# Side-chain replacements in a minibinder against a RidA family protein

The target is a RidA family protein from Pseudoalteromonas. Its binding site centres on the exposed face of a helix, bordered by loops and a strand that follows a pair of prolines.

Target sequence: MSIEAVQAPLYPPCRVVGDLVFVSGQNAEVNGYIQSDNIVDQTKTIFELLAVTLASAGCSFQDVIKVNGFLHTEDDFEQFNQVYREYFGPQHGSYPARSMALGVLTQKHQQNKALIEIELVAQKRA

Starting design, a helical minibinder of 66 residues: SMTSSEKVQIIVGRARELAESGLGLNEYEIYEELLKFVAGNEELRKFLGRYANKFLEWAAFLIAQQ

In silico complex, binder last:
């Protein structure tokens, strides 16, 4: 008897359409768990995970043209922005348009405290 | 000490070479080659281990694009 096939994920890590890369929303889950309950650690983890997705499509943060963020509580916004500035801004050569929605994430699991989810759009270099 | 971006570029660069090699490696075989590649570099080894599932997800995605 063969092992039952693992069910495919509902969506890919990104979709490439022409030179545009639409990156799926990413929270700080690693190996099925969110390891930290603070916004600074979760945001840094998300950017590390997003870096892998971007690189797989031949992109880096320099190629990002839009950021959408979904923040659970407005109380975390200033600290989120402090981490965000480490990756984006005129000084980094990447200054994407940005939208933030606050108060929109719900707890998905009793021990899963996703404070932030981020999706990106990047444009591949010619 | 390397930045996270530098670690990603090094590991993904090697994974892309493996995926494009014509050897027909699956995502688990690519991950195993990455483990060998980073064995002598503690920062890369820890990063690859921490994000193993993300690299496997990416490798499977890349293979599906071949």
């Amino acid at each position: 008897m063969s092992i039952e096939a693992v069910q495919a994920p509902l969506y890919p890590p990104c979709r490439v359409v022409g030179d545009l890369v639409f990156v799926s929303g990413q929270n700080a889950e690693v190996n099925g768990y969110i390891q930290s309950d603070n916004i600074v650690d979760q945001t840094k983890t998300i950017f590390e995970l997003l870096a892998v997705t971007l690189a797989s499509a031949g992109c880096s943060f320099q190629d990002v043209i839009k950021v959408n963020g979904f923040l659970h509580t407005e109380d975390d916004f200033e600290q989120f922005n402090q981490v965000y500035r480490e990756y984006f801004g005129p000084q980094h050569g990447s200054y994407p348009a940005r939208s933030m929605a606050l108060g929109v994430l719900t707890q998905k699991h009793q021990q899963n405290k996703a404070l932030i989810e981020i999706e990106l759009v990047a444009q591949k270099r010619a | 000490s390397m930045t996270s971006s530098e670690k990603v570029q090094i590991i993904v660069g090697r994974a892309r070479e493996l995926a494009e090699s014509g050897l027909g490696l699956n995502e688990y075989e690519i991950y195993e080659e990455l483990l060998k590649f980073v064995a002598g570099n503690e920062e890369l080894r820890k990063f690859l281990g921490r994000y193993a599932n993300k690299f496997l997800e990416w490798a499977a995605f890349l293979i599906a694009q071949q």

All structures and changes in binding described here are computed predictions, untested by measurement.

The binder meets the site with helix 1, the end of helix 3, the following loop and helix 4. Every replacement is in the binder, and each round builds on and is compared with the best design so far.

## Round 1: R50M + Y51H + K54E

With R50M + Y51H + K54E, predicted binding is greatly reduced. In the starting design, binder Arg50 hydrogen-bonds to target Thr45, Tyr51 to target Glu48, and Lys54 to target Gln26 and Thr53. The variant cannot be placed reliably. A new negative charge near Glu48 may be unfavorable, but the replacements cannot be judged separately.

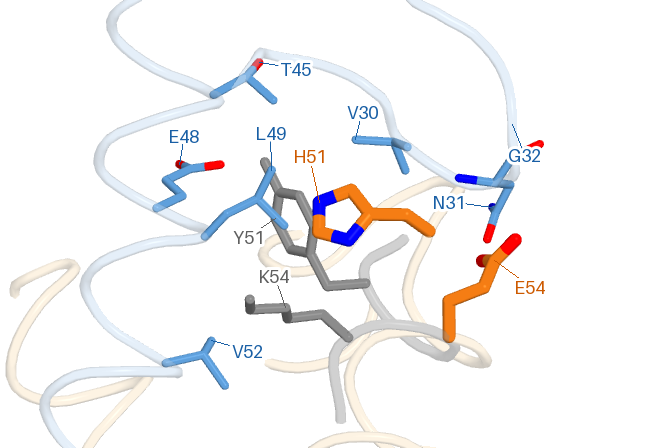
K54E and Y51H laid onto the earlier pose near target Val30, Glu48 and Leu49, with old side chains gray, new ones orange and target residues blue. The close-ups each come from a single predicted structure, whose polar contacts are dashed; the text follows the consensus of the predictions, so the two can differ.

## Round 2: R50N

R50N alone is predicted to bind far worse. Asparagine is shorter than the arginine that reaches target Thr45, and it carries no charge. Either difference could matter, but there is no dependable model of the complex to show the cause.

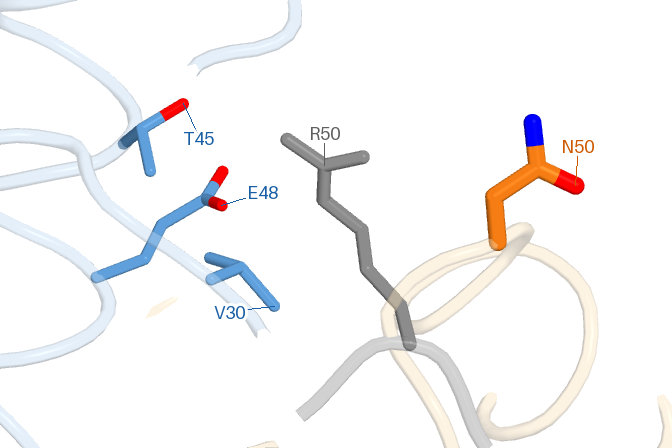
R50N beside target Val30, Thr45 and Glu48.

## Round 3: N53Y + E57A + F61Y

Predicted binding falls sharply with N53Y + E57A + F61Y. On the original helix 4, Asn53 hydrogen-bonds to target Asn31, Glu57 rests against target Pro13, and Phe61 covers target Pro12, Pro13 and Cys14. The variant's position is uncertain, and no single replacement can be blamed.

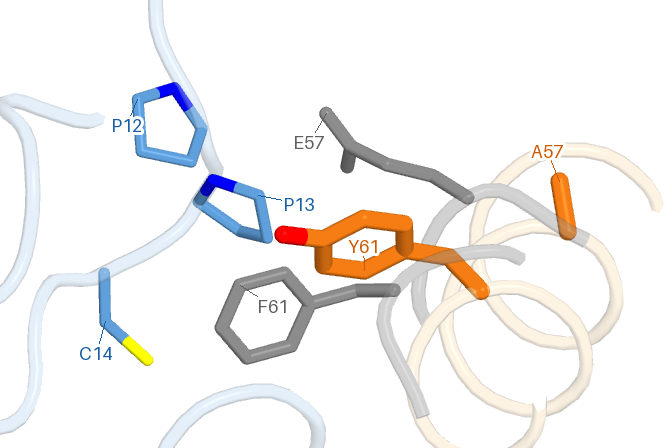
F61Y and E57A superimposed on the earlier pose, with target Pro12, Pro13 and Cys14.

## Round 4: Q9V + K54N + F61I

The Q9V + K54N + F61I variant is predicted to bind worse. Binder Gln9 only grazes the target, whereas Lys54 lies across target Leu49 and Val52 and Phe61 meets the prolines. Shortening the lysine or removing the ring could cost packing, although the new contacts are unresolved.

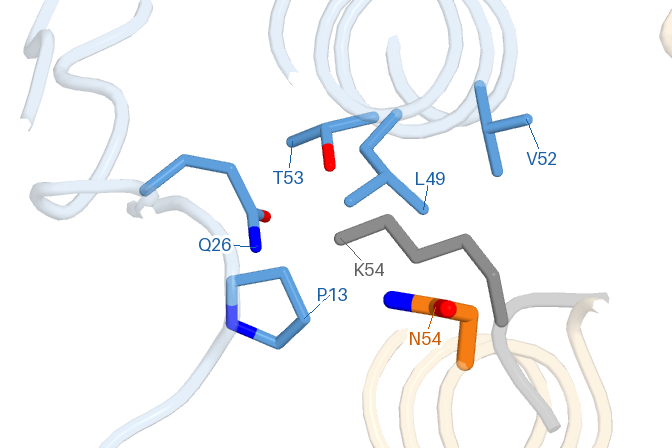
K54N among target Gln26, Leu49, Val52 and Thr53.

## Round 5: S4K + F55L

S4K + F55L reduces predicted binding, so the starting design remains the best so far. Binder Ser4 hydrogen-bonds to target Glu48, and Phe55 touches target Val52. Lysine might crowd the serine's position, or leucine might cover the valine less well, but no trustworthy pose is available to decide.

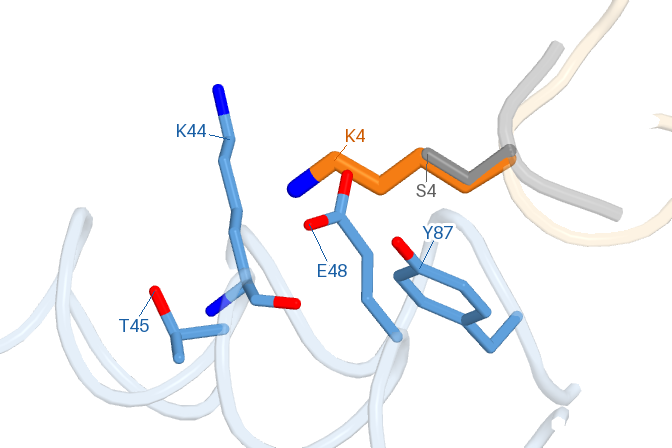
S4K laid onto the earlier pose near target Lys44, Thr45 and Glu48.

## Round 6: R16P + R50H + F61Y

Predicted binding is improved by R16P + R50H + F61Y, and all three are carried forward. Binder Tyr61 packs against target Cys14 and adds a hydrogen bond to its backbone, which a phenylalanine side chain cannot make.

The other changes look like costs. Pro16 gives up the arginine's bond to the backbone of target Ala55, and His50 merely brushes target Val30 and Asn31. Binder Val12 also leaves Ala55, and Trp58 loses its bond to target Ser56. Tyr61 is thus a plausible source of the gain, though it is not isolated and did not rescue round 3.

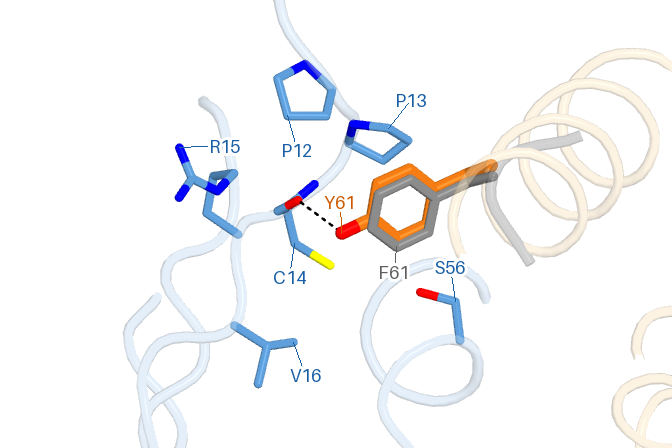
F61Y with target Pro12, Pro13, Cys14 and Ser56.

## Round 7: V8A + H50R

V8A + H50R is predicted to bind far better and becomes the best design so far. Binder Ala8 keeps the valine's contacts with target Ala51 and Val52, while the restored Arg50 bonds through its own backbone to target Asn31. Binder Val12 now meets target Ala55 and Ser56, and Phe47 meets target Val52, although Asn53, Trp58 and Tyr61 lose some contact. A smaller residue at position 8 may let the helices settle closer, but the returning arginine could also account for the gain.

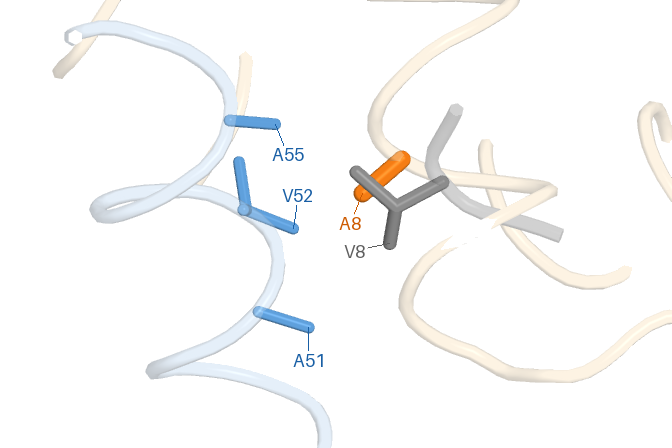
V8A facing target Ala51, Val52 and Ala55.

## Round 8: Y51F + K54L + Y61M

With Y51F + K54L + Y61M, predicted binding is strongly reduced. The new side chains preserve the packing but lose the hydrogen bonds to the target: position 51 to Glu48, position 54 to Gln26 and Thr53, and position 61 to the Cys14 backbone. New contacts elsewhere, including a salt bridge from binder Arg50 to target Glu48, do not compensate. At least one of the removed polar groups probably matters.

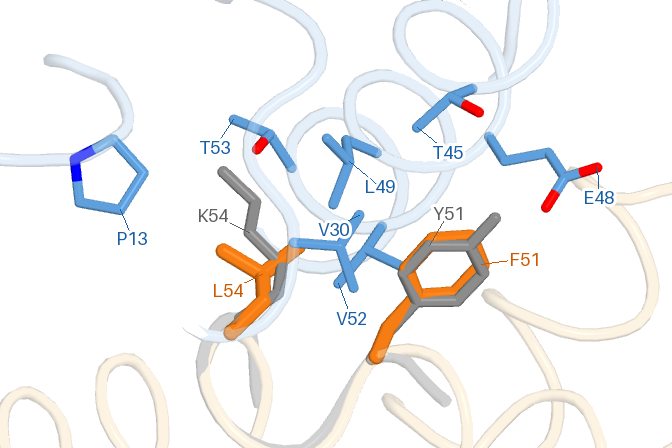
K54L and Y51F near target Val30, Glu48, Leu49 and Thr53.

## Round 9: S4A + Y51F + W58I

The combination S4A + Y51F + W58I is predicted to bind much worse. Beforehand, binder Ser4 touches target Glu48, Tyr51 hydrogen-bonds to it, and Trp58 lies against target Ser56. The variant removes both hydroxyls near the glutamate along with a large ring, but its placement is too uncertain for contacts to explain the loss.

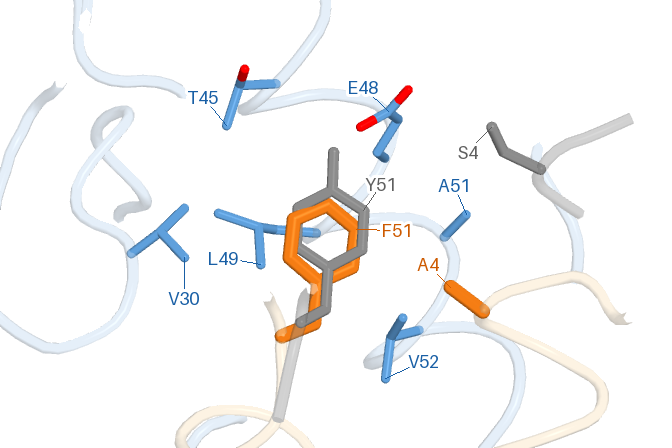
Y51F and S4A around target Glu48, with Val30 and Leu49 nearby.

## Round 10: Y51G + F55Y

Y51G + F55Y greatly reduces predicted binding. The ring of binder Tyr51 normally lies on target Val30, Glu48 and Leu49. Glycine removes that surface and may loosen the loop, while Tyr55 adds a polar group to a ring that contacted target Val52. Either could hurt, and the variant has no reliable bound arrangement.

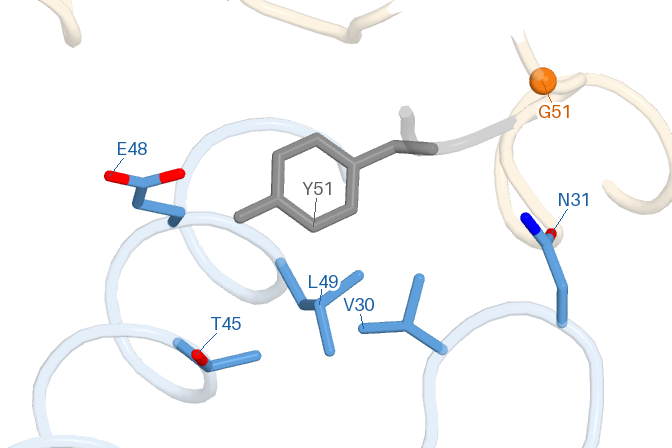
Y51G overlaid on the earlier pose beside target Val30, Glu48 and Leu49.

## Round 11: W58I

On its own, W58I improves predicted binding and is kept. Binder Ile58 retains the tryptophan's contact with target Ser56 and also reaches target Pro13. Binder Ser4 regains its hydrogen bond to target Glu48, and Tyr61 its packing against target Cys14. The compact, branched side chain seems to fit better between the target's helix and proline loop. Its presence alone therefore does not explain round 9.

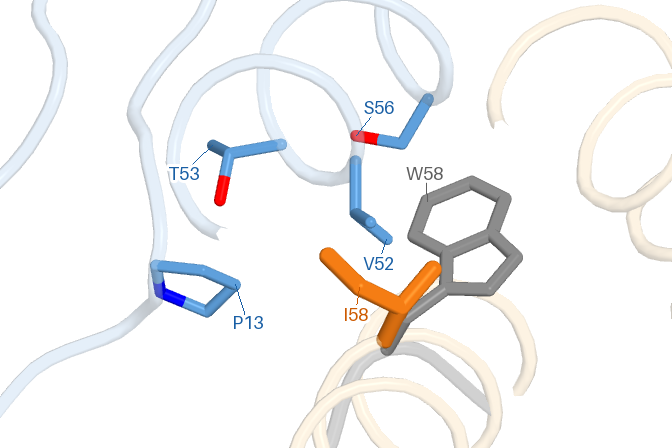
W58I among target Pro13, Val52, Thr53 and Ser56.

## Round 12: S4A

Predicted binding is essentially unchanged by S4A, and the serine stays. Alanine still touches target Glu48 but cannot hydrogen-bond to it through its side chain. That bond appears to add little, perhaps because water can satisfy the glutamate equally well.

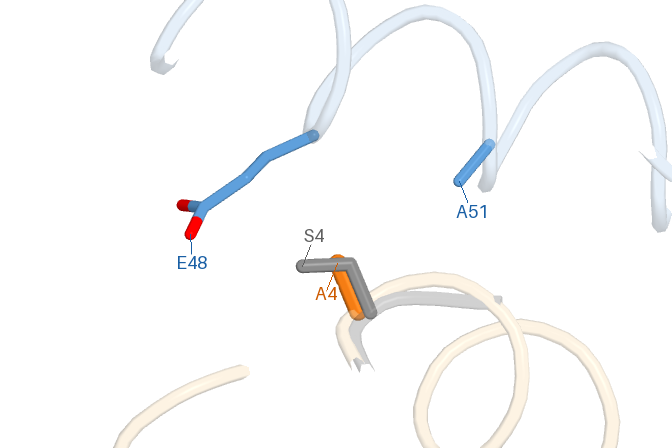
S4A next to target Glu48 and Ala51.

## Round 13: P16R

The P16R variant is predicted to bind better and becomes the best design so far. Proline makes no lasting target contact, whereas the restored arginine hydrogen-bonds to the backbone of target Ala55 and Ser56. These lie near the end of a helix, where free carbonyl groups suit a positive donor. Removing proline may also steady binder helix 1. The result suggests that round 6 gained despite R16P.

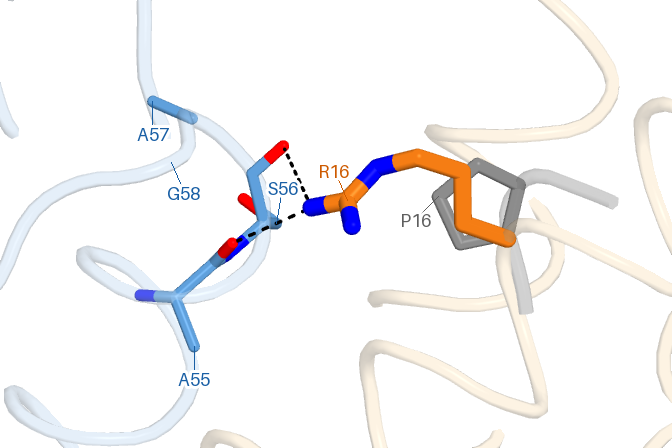
P16R beside target Ala55, Ser56, Ala57 and Gly58.

## Round 14: N53R + Y61M

N53R + Y61M leaves predicted binding about the same and is not adopted. Like the asparagine, binder Arg53 lies against target Asn31 and bonds to it through the binder backbone, an interaction that needs no particular side chain. Met61 keeps contact with target Pro13 and Cys14 but lacks the tyrosine's hydrogen bond, so nonpolar packing may suffice in this setting.

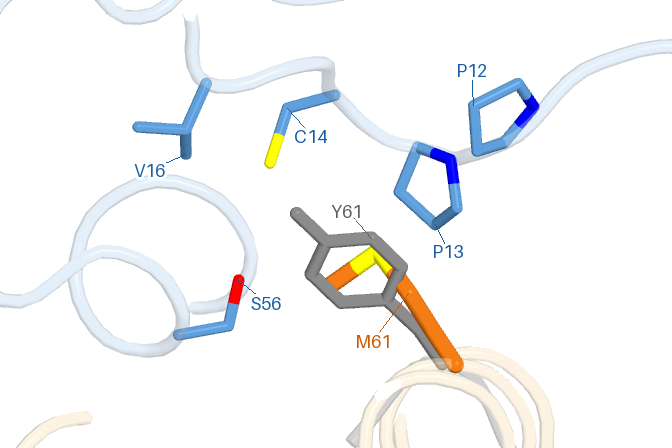
Y61M with target Pro12, Pro13, Cys14 and Ser56.

## Round 15: Q9K + Y51F + Y61M

With Q9K + Y51F + Y61M, predicted binding is roughly unchanged, and none is kept. Binder Lys9 loses the glutamine's bond to the backbone of target Cys59, and Met61 packs as in round 14. Phe51 still covers target Val30, Glu48 and Leu49, and a salt bridge from binder Arg50 to Glu48 may offset the missing hydroxyl.

Round 8 also contained Y51F and Y61M. Their tolerance here points to K54L as the likely cause of that loss, although the surrounding sequences differ.

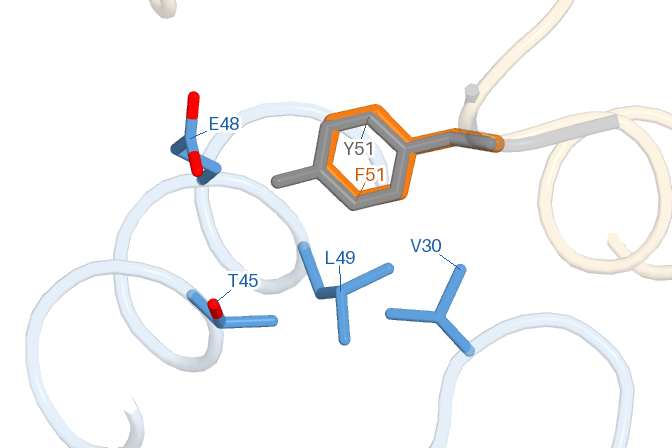
Y51F against target Val30, Thr45, Glu48 and Leu49.

## Round 16: R16K

R16K makes no appreciable difference to predicted binding, so Arg16 stays. Lysine only skims target Ala55, Ser56 and Gly58, without the arginine's hydrogen bonds. The gain in round 13 may therefore owe more to positive charge, or to removing proline, than to those bonds.

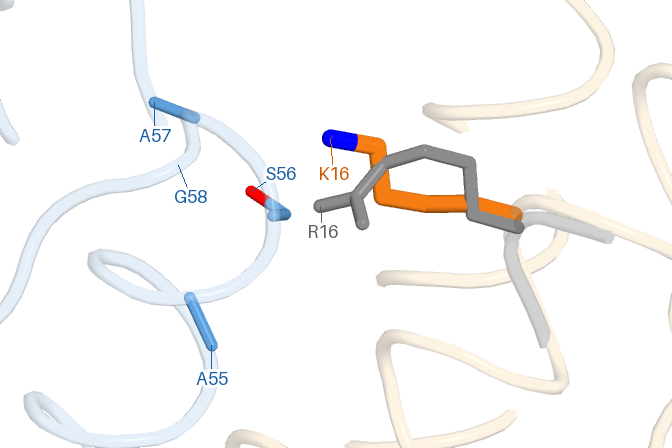
R16K near target Ala55, Ser56 and Gly58.

## Round 17: S4A + Y51N

S4A + Y51N is predicted to bind far worse and is set aside. Binder Ala4 still touches target Glu48, but Asn51 reaches only target Val30, losing Glu48 and Leu49. The binder shifts, with its Gln9 leaving target Ala55 and Cys59 and its Phe47 leaving target Val52. Since S4A alone was neutral in round 12, loss of the aromatic ring is the probable cause.

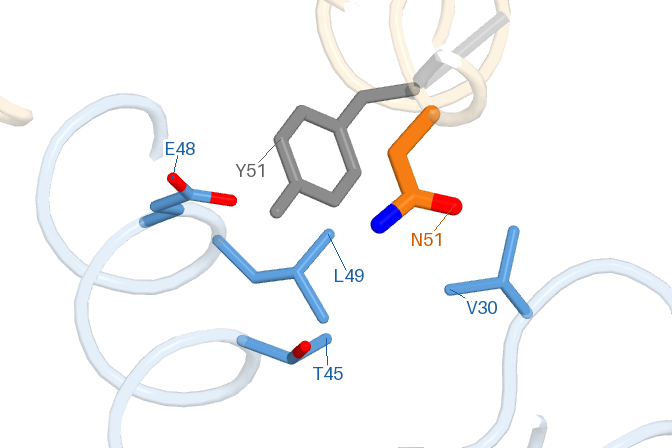
Y51N with target Val30, Thr45, Glu48 and Leu49.

## What this target wants from a binder

The best design overall comes from round 13. It differs from the start by V8A + W58I + F61Y and is predicted to bind far better, with a confidently modelled interface.

Final sequence: SMTSSEKAQIIVGRARELAESGLGLNEYEIYEELLKFVAGNEELRKFLGRYANKFLEIAAYLIAQQ

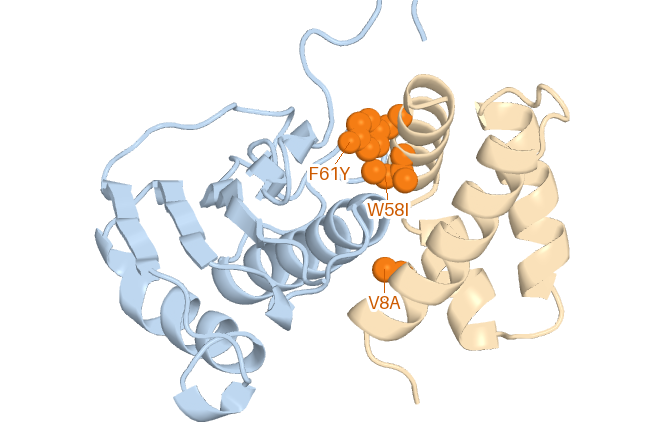
The final complex, with the target pale blue, the binder pale orange and side chains that differ from the start shown as orange spheres.

At the centre of the interface, the predictions favor an aromatic ring at binder position 51, covering target Val30, Glu48 and Leu49. They also favor lysine at 54, whose hydrocarbon stem can cross target Leu49 and Val52 while its amino group reaches Gln26 and Thr53. Both preferences are inferred from combined replacements. Arginine is the best-supported residue at 50, and Phe55, against target Val52, was replaced only in variants predicted to bind worse.

Around this centre, the favored binder has alanine at 8 against the target helix, isoleucine at 58 between target Pro13 and Ser56, and tyrosine or methionine at 61 beside target Cys14. Of these, only Ile58 shows its benefit in isolation. Arginine or lysine suits position 16, while positions 4, 9 and 53 tolerate some variation.

The predictions argue against proline at 16, asparagine at 50, small side chains at 51 and replacing Lys54. They also caution against assuming that effects add up, since S4A, Y51F and W58I are each acceptable in some setting, yet together they greatly reduce predicted binding.